The starting design is a nanobody modelled against a MoaD/ThiS family protein from Planctomycetia. Its CDR2 lies along an exposed stretch of target backbone, its CDR3 reaches across neighboring strands toward a helix, and its framework meets the target's C-terminal tail.

Target sequence: MKITIEYYGIPRQRVGIAREFYEFDGEEMGIHDVIRTVAKKHPAFEKHCMDGDILNKHMVVNLNGNQFFQSEDGLARDGDALLILSMDAGG

Starting nanobody sequence: EVQLLESGGGLVQPGGSLRLSCAASGFTVSSYLMSWVRQAPGKGPEWVSGIGGGDSSSYYADSVKGRFTISRDNSKNTLYLQMNSLRAEDTAVYYCARYDKSENLYGEDYRGQGTLVTVSS

The predicted pose of the binder on its target:
Amino acid sequence: MKITIEYYGIPRQRVGIAREFYEFDGEEMGIHDVIRTVAKKHPAFEKHCMDGDILNKHMVVNLNGNQFFQSEDGLARDGDALLILSMDAGG
Amino acid sequence: EVQLLESGGGLVQPGGSLRLSCAASGFTVSSYLMSWVRQAPGKGPEWVSGIGGGDSSSYYADSVKGRFTISRDNSKNTLYLQMNSLRAEDTAVYYCARYDKSENLYGEDYRGQGTLVTVSS
Repeated sequence: MKITIEYYGIPRQRVGIAREFYEFDGEEMGIHDVIRTVAKKHPAFEKHCMDGDILNKHMVVNLNGNQFFQSEDGLARDGDALLILSMDAGG
Repeated sequence: EVQLLESGGGLVQPGGSLRLSCAASGFTVSSYLMSWVRQAPGKGPEWVSGIGGGDSSSYYADSVKGRFTISRDNSKNTLYLQMNSLRAEDTAVYYCARYDKSENLYGEDYRGQGTLVTVSS
């Protein structure tokens, strides 16, 4: 399956790109596991956007511009866009 | 042409309430991730609340959760922010914003000129 990651606010600033494409095996994947894959690929994301193994409390996730999650166990499927936003301006 | 026009700001005492409006033209509000962003004097912008496309998903910053309510009226193509139990730290210029694949820091591609909310005794 193919997932688009869109970075906003602090995630965009620290990763340095607006969006990125990922491929995963299977028909669905936990949003938590997608986020951990992003953190593994981008040390700056892991450092500034994570609190241990999960997104820090200043981050929010939105699926396809429709549904918000905050560090929740949602599912992503083929063709989904996962929007990672920050709640404050931060540096 | 996409336009966003905020209104409803003013001077209010602590504990008071205001409802902000954001009249949109050139697009359908219910089709986009929309938000309210505020900027206090001398500070960077702070994301306050967002509402997803469709009718069911909204989110709030912890600083306003339980006090503020984001909503929209699709028949008027208008976004609202109901602000209750206002505090001095809520003093800011409030902007509504539409999110898209923009190059700016928050990914918003359009926002209005803002409406000033002043909370003072």

Numbering runs sequentially along each chain and follows no antibody scheme. Every structure and every effect on binding here is a computational prediction, not a measurement.

Binder residues L33, W47 and Y59 gather around the target's F68. Binder G53 and S57 hydrogen-bond to the target backbone at G65, N66 and F68, while binder P45 and W47 pair with the tail's backbone at A89 and M87. In CDR3, Y99 rests on target Y8, and K101 lies near target R19. Each mutant is compared with the parent sequence, meaning the best design at that point.

Does Y59L reduce the binder's affinity for the target? No, predicted affinity seems steady. This CDR2 tyrosine lies against target V60, F68, Q70 and M87 and hydrogen-bonds to Q70. Leucine keeps only V60 and F68, which suggests that covering this hydrophobic patch is the position's main job. With no gain, the parent sequence keeps its tyrosine.

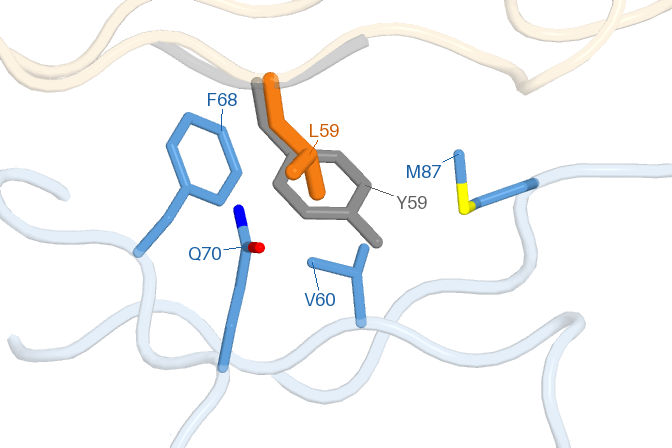
Y59L is shown beside target V60, F68, Q70 and M87, with the old side chain gray, the new one orange and target residues blue. Dashes in these pictures mark polar contacts in a single prediction; the text goes by what most predictions agree on, which may be fewer bonds.

Can you tell whether G52V affects how the binder binds? It seems to: predicted binding weakens. G52 in CDR2 just grazes target G65, N66 and F68, and with valine the binder has no reliable placement. A branched side chain probably cannot fit where the backbones run so close, so glycine stays.

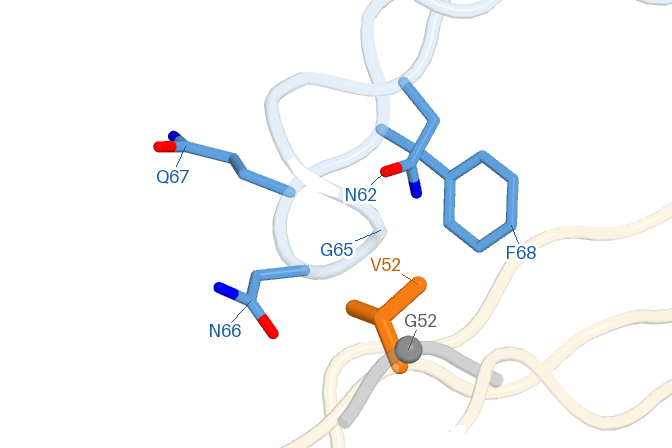
G52V is laid onto the parent's pose near target N62, G65, N66, Q67 and F68.

True or false: would S57M cost the binder some of its binding? True, a loss is predicted. The CDR2 serine hydrogen-bonds to the backbone of target N66 and F68 and sits against Q67. Methionine is longer and has no hydroxyl for those bonds, which may be why the mutant's position on the target is uncertain. Serine is retained.

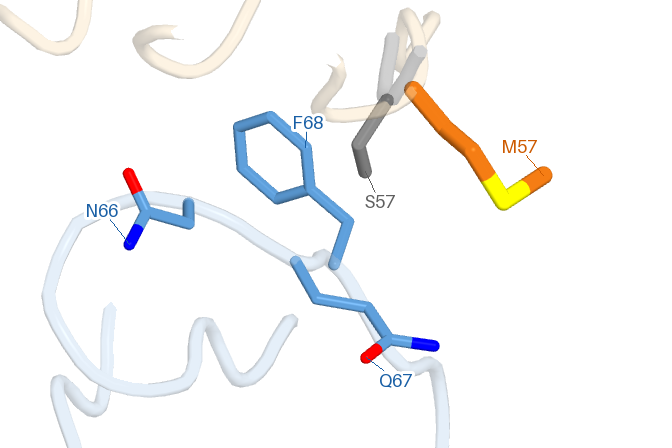
S57M is overlaid on the parent's pose beside target N66, Q67 and F68.

Would a mutant with S56G and K101R be expected to bind less well than the parent sequence? No, better binding is predicted. In CDR3, K101 sits close to the like-charged target R19. Arginine instead forms a salt bridge with target E6, hydrogen-bonds to the backbone of N64 and lies against L83, while its own backbone bonds to R19. Its longer reach and broad charged tip plausibly allow this.

In CDR2, S56 has no lasting contact and G56 only brushes target N66, though the adjacent S57 gains a backbone-to-backbone bond with N66. Binder L105 loses its hold on target G9. The changes arrive together, so this mutant alone cannot divide the credit, and both enter the parent sequence.

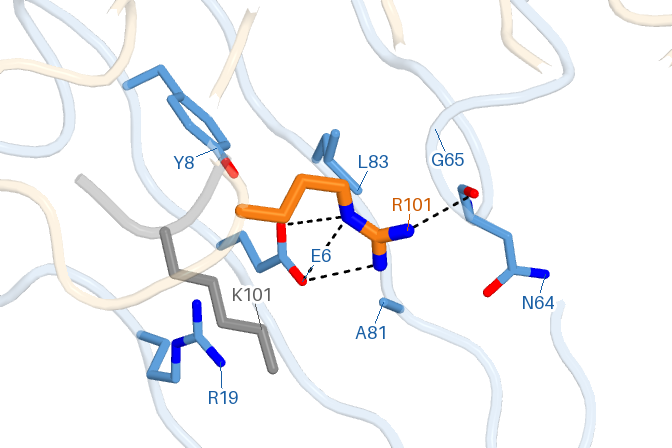
K101R is shown among target E6, Y8, R19, N64 and L83.

Will G52H let the binder engage the target more strongly? No, it is predicted to bind far less strongly. Glycine skims target G65, N66 and F68, whereas histidine leaves no dependable bound arrangement. As with valine, crowding is the likely cause, and the change is dropped.

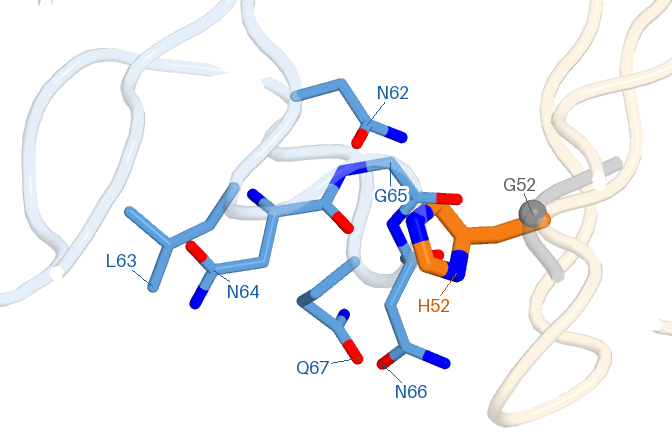
G52H is laid onto the parent's pose against the target stretch from N62 to Q67.

Were the binder to carry G50R, how would it fare? Likely far worse than the parent sequence. G50 in CDR2 lightly touches target F68, and the arginine mutant cannot be placed with confidence. A long, charged side chain probably disrupts the hydrophobic cluster around that ring. Glycine remains.

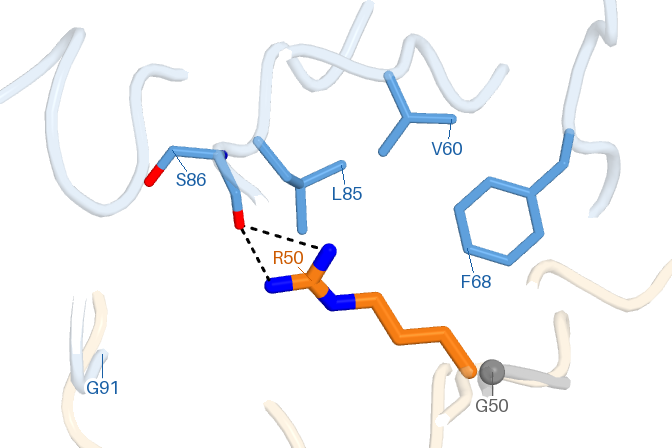
G50R is shown with target V60, F68, L85, S86 and G91.

Does G107H reduce the binder's affinity? Yes, computed affinity falls sharply. This CDR3 glycine makes only glancing contact with target R12, yet histidine yields no convincing complex. The loop may need the space or backbone freedom that glycine provides, so the change is not kept.

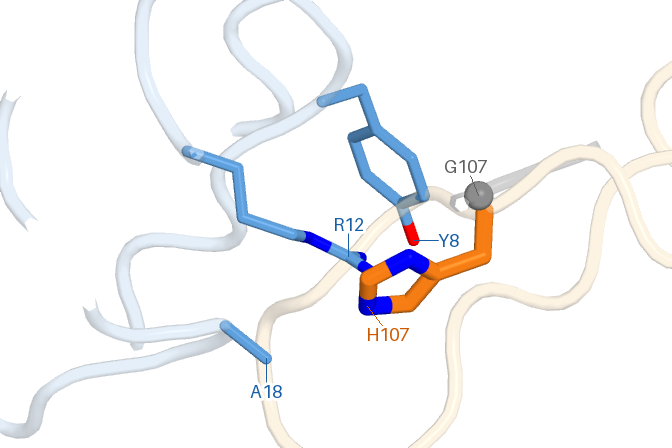
G107H is overlaid on the parent's pose near target Y8, R12 and A18.

Can you tell whether Y106S affects binding? It seems to: predicted binding improves. In the starting design this CDR3 tyrosine contacts target G9 and A89, but in the current parent sequence it only brushes R12. Serine does the same, and binder Y59 loses its contact with target M87, so the contacts do not explain the gain. Y106S is carried forward.

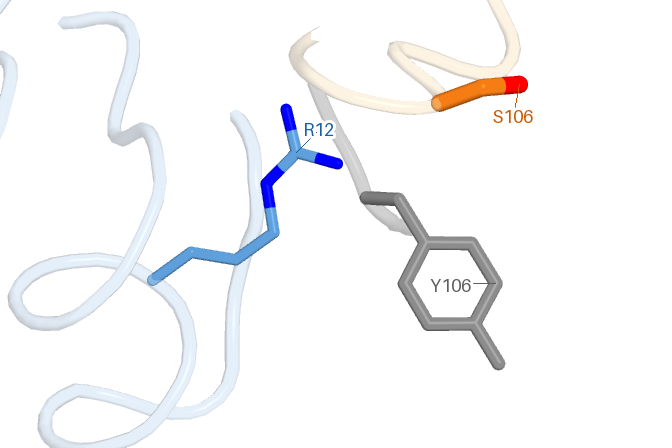
Y106S is shown near target R12, with the old binder laid onto the new pose.

True or false: would E108P cost the binder some binding? False, it is predicted to gain. The CDR3 glutamate has no consistent partner, while proline lightly meets G90 and G91 at the target's tail. The framework gains more, as V37 settles against target G90 and W47 against G90 and G91, although R101 loses its backbone bond to target R19. Proline may stiffen the loop, or removing a negative charge may let the target's C-terminus come closer. E108P joins the parent sequence.

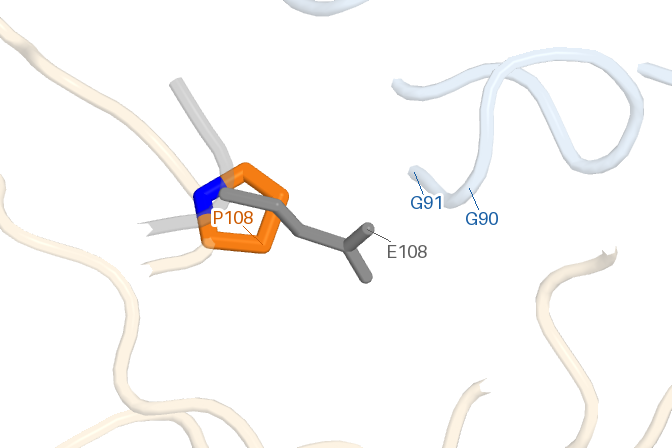
E108P is shown beside target G90 and G91.

Is the R101P mutant expected to bind less well? Yes, much weaker binding is predicted. Arginine supplies the salt bridge to target E6, the bond to the N64 backbone and contact with L83. Proline cannot make those polar interactions and also constrains the loop, which probably explains why no trustworthy pose emerges. Arginine stays.

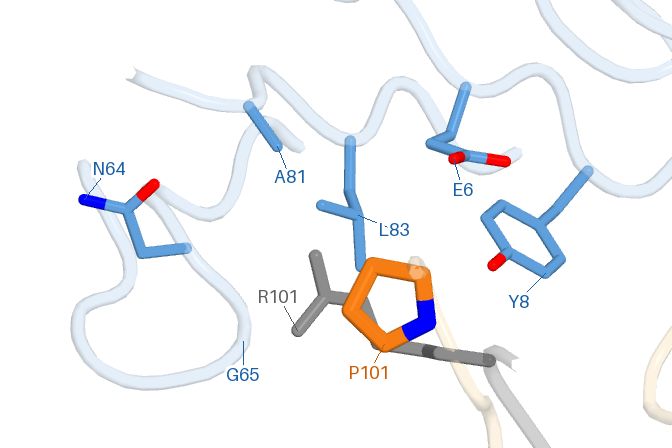
R101P is shown with target E6, Y8, N64 and L83.

Will R101K let the binder engage the target more strongly? No, it is expected to bind far less strongly. Restoring the starting lysine preserves the charge, yet the mutant has no reliable placement. This isolates position 101 and shows that arginine matters in this parent sequence, which keeps it. Its flat guanidinium group can presumably reach target E6 and the N64 backbone together in a way that lysine's amine cannot.

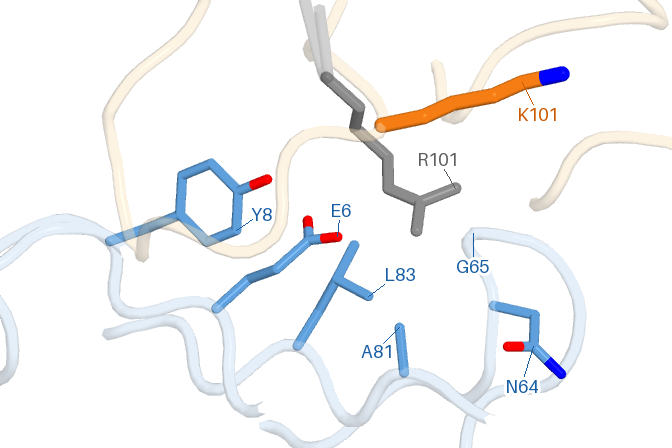
R101K is laid onto the parent's pose among target E6, Y8, N64 and L83.

Were the binder to carry N104A, how would it fare? Likely on par with the parent sequence. Although its backbone bonds to target R12 in the starting design, this CDR3 asparagine now has no persistent contact, and neither does alanine. The amide appears dispensable, but the parent sequence is unchanged.

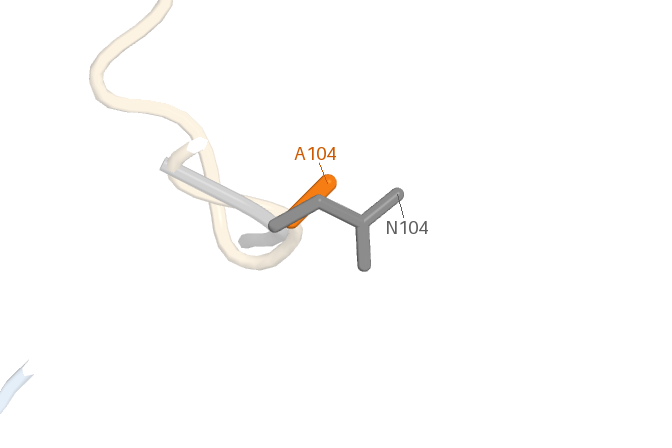
N104A is shown with no target residue close enough to draw.

Do E103S and L105P together reduce the binder's affinity? No, modelled affinity seems steady. In CDR3, position 103 keeps its backbone bond to target R19, and position 105 keeps its own to R12. Proline still touches R19 but gives up leucine's contacts with target E6 and A18. Elsewhere, binder S102 loses its bond to R19, while binder W47 and A61 pick up target V60 and M87, respectively. Gains and losses may cancel, and neither change is adopted.

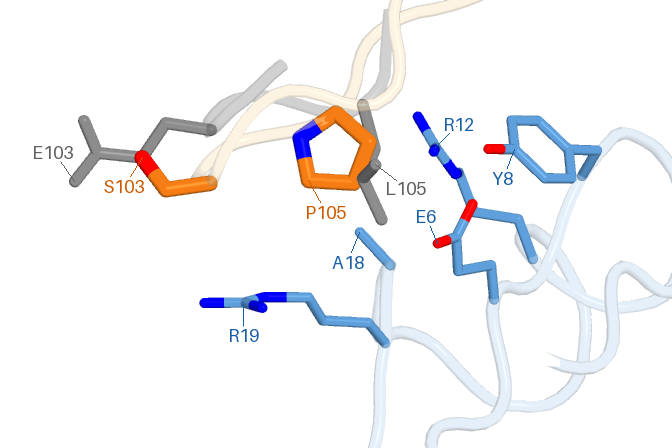
L105P and E103S are shown with target E6, Y8, R12, A18 and R19.

Can you tell whether S102D affects binding? In the prediction, it doesn't appear to. Serine and aspartate both bond to target R19 through the CDR3 backbone, and the added negative charge forms no salt bridge. A backbone contact probably cares little which side chain is attached. The parent sequence keeps S102.

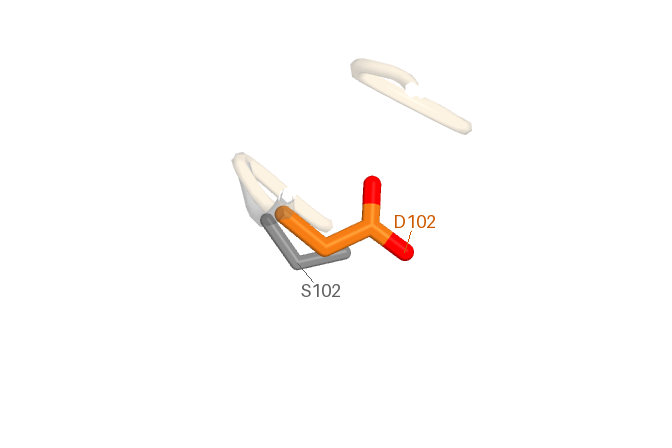
S102D is shown alone, with no target residue near enough to be drawn.

True or false: would L105I cost the binder some binding? False, binding is predicted to be retained. Isoleucine preserves the backbone bond to target R12 but loses leucine's packing against E6, A18 and R19. Binder S102 and E103 also let go of R19, while W47 gains contact with target V60. The lost contacts seem to contribute little, though with no improvement leucine stays.

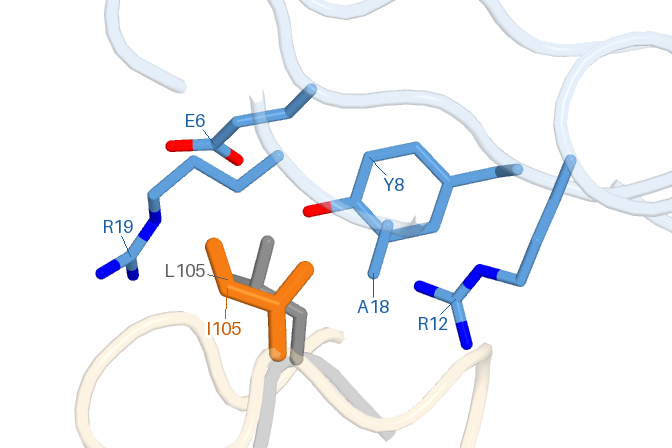
L105I is shown near target E6, Y8, R12, A18 and R19.

Would the R101H mutant be expected to bind less well? Yes, far weaker binding is predicted. Histidine still lies against target N64 and L83, but the E6 salt bridge and the bond to the N64 backbone disappear. Binder S57, Y99 and L105 also lose interactions with target Q67, G91 and E6, respectively. Filling the site seems insufficient without arginine's polar bonds, and the change is discarded.

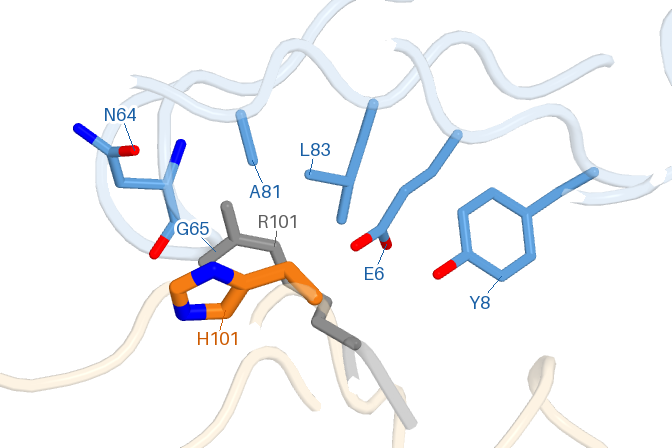
R101H is shown among target E6, Y8, N64 and L83, with the old binder laid onto the new pose.

Will G52Q let the binder engage the target more strongly? No, predicted binding is much weaker. Glycine's close approach to target G65, N66 and F68 gives way to an uncertain placement. Glutamine is flexible and polar, yet it loses ground as valine and histidine do, which points to size as the shared problem. G52 is retained.

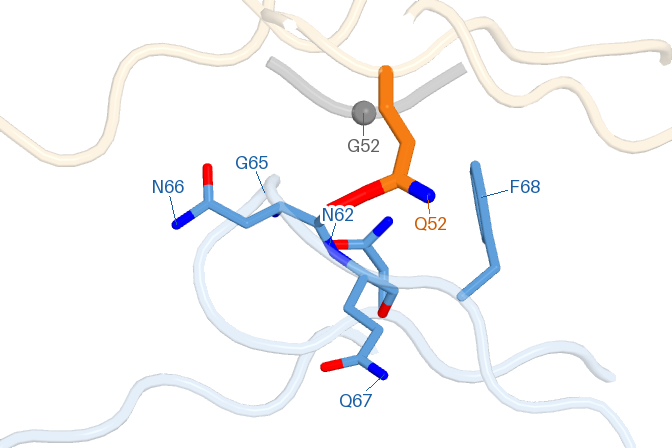
G52Q is shown beside target N62, G65, N66, Q67 and F68.

Were the binder to carry S58T and R101K, how would it fare? Likely far worse than the parent sequence. S58 in CDR2 only grazes target F68 and Q70, whereas R101 holds E6, N64 and L83, and the double mutant finds no dependable pose. R101K alone is enough for a large predicted loss, so little can be concluded about threonine. Neither change is kept.

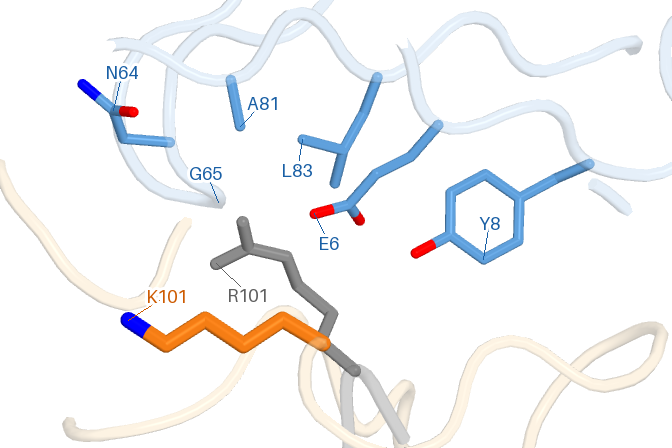
R101K from this double mutant is overlaid on the parent's pose near target E6, Y8, N64 and L83.

Does I51F reduce the binder's affinity? No, predicted affinity seems steady. Either residue at this CDR2 position makes only slight contact with target F68, suggesting that the side chain points mostly away from the interface. Binder D55 gains a hydrogen bond to target N66, while binder Y99 loses contact with G91 and S102 loses its bond to R19. Isoleucine stays.

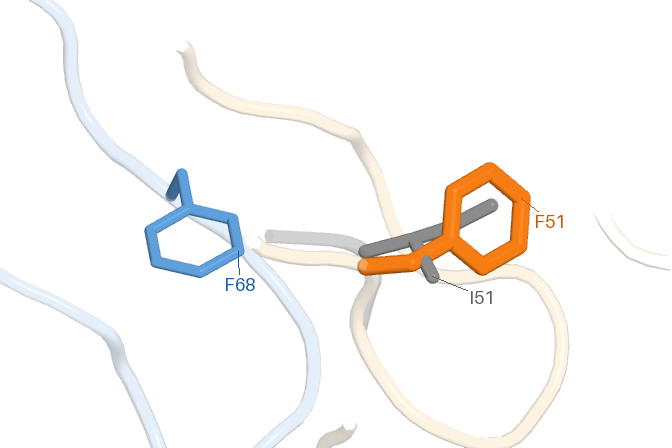
I51F is shown beside target F68.

The best design of the series carries S56G, K101R, Y106S and E108P. It is predicted to bind far better than the starting design, and its interface is modelled with confidence.

Final nanobody sequence: EVQLLESGGGLVQPGGSLRLSCAASGFTVSSYLMSWVRQAPGKGPEWVSGIGGGDGSSYYADSVKGRFTISRDNSKNTLYLQMNSLRAEDTAVYYCARYDRSENLSGPDYRGQGTLVTVSS

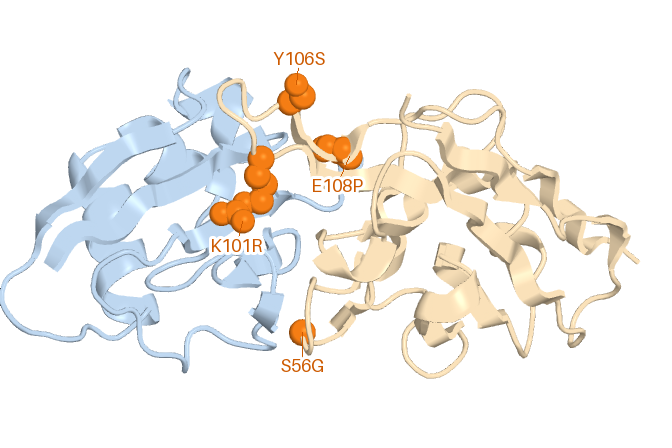
The whole final complex is shown with the target pale blue, the binder pale orange and side chains that differ from the start as orange spheres.

Against this target, the predictions favor arginine at binder position 101, where it pairs with target E6, bonds to the N64 backbone and rests on L83. Lysine, histidine and proline all fall far short. The predictions also favor a CDR2 that can lie close to target G65 through F68, with glycine at 50 and 52, a backbone bond from G53 and a small hydrogen-bonding serine at 57. Added bulk is best avoided at 50, 52 and 57, and at G107 in CDR3.

Target F68 is best modelled under hydrophobic cover from binder L33, W47 and Y59, with leucine serving about as well at 59. The target's tail lies against framework V37, P45 and W47, helped by Y99 and Y110 in CDR3, although no mutant tests those residues directly. In CDR3, the predictions prefer serine to tyrosine at 106 and proline to glutamate at 108. Binder positions 102 to 105, which hold target R12 and R19 largely through backbone bonds, tolerate every change tried and appear to offer the most freedom.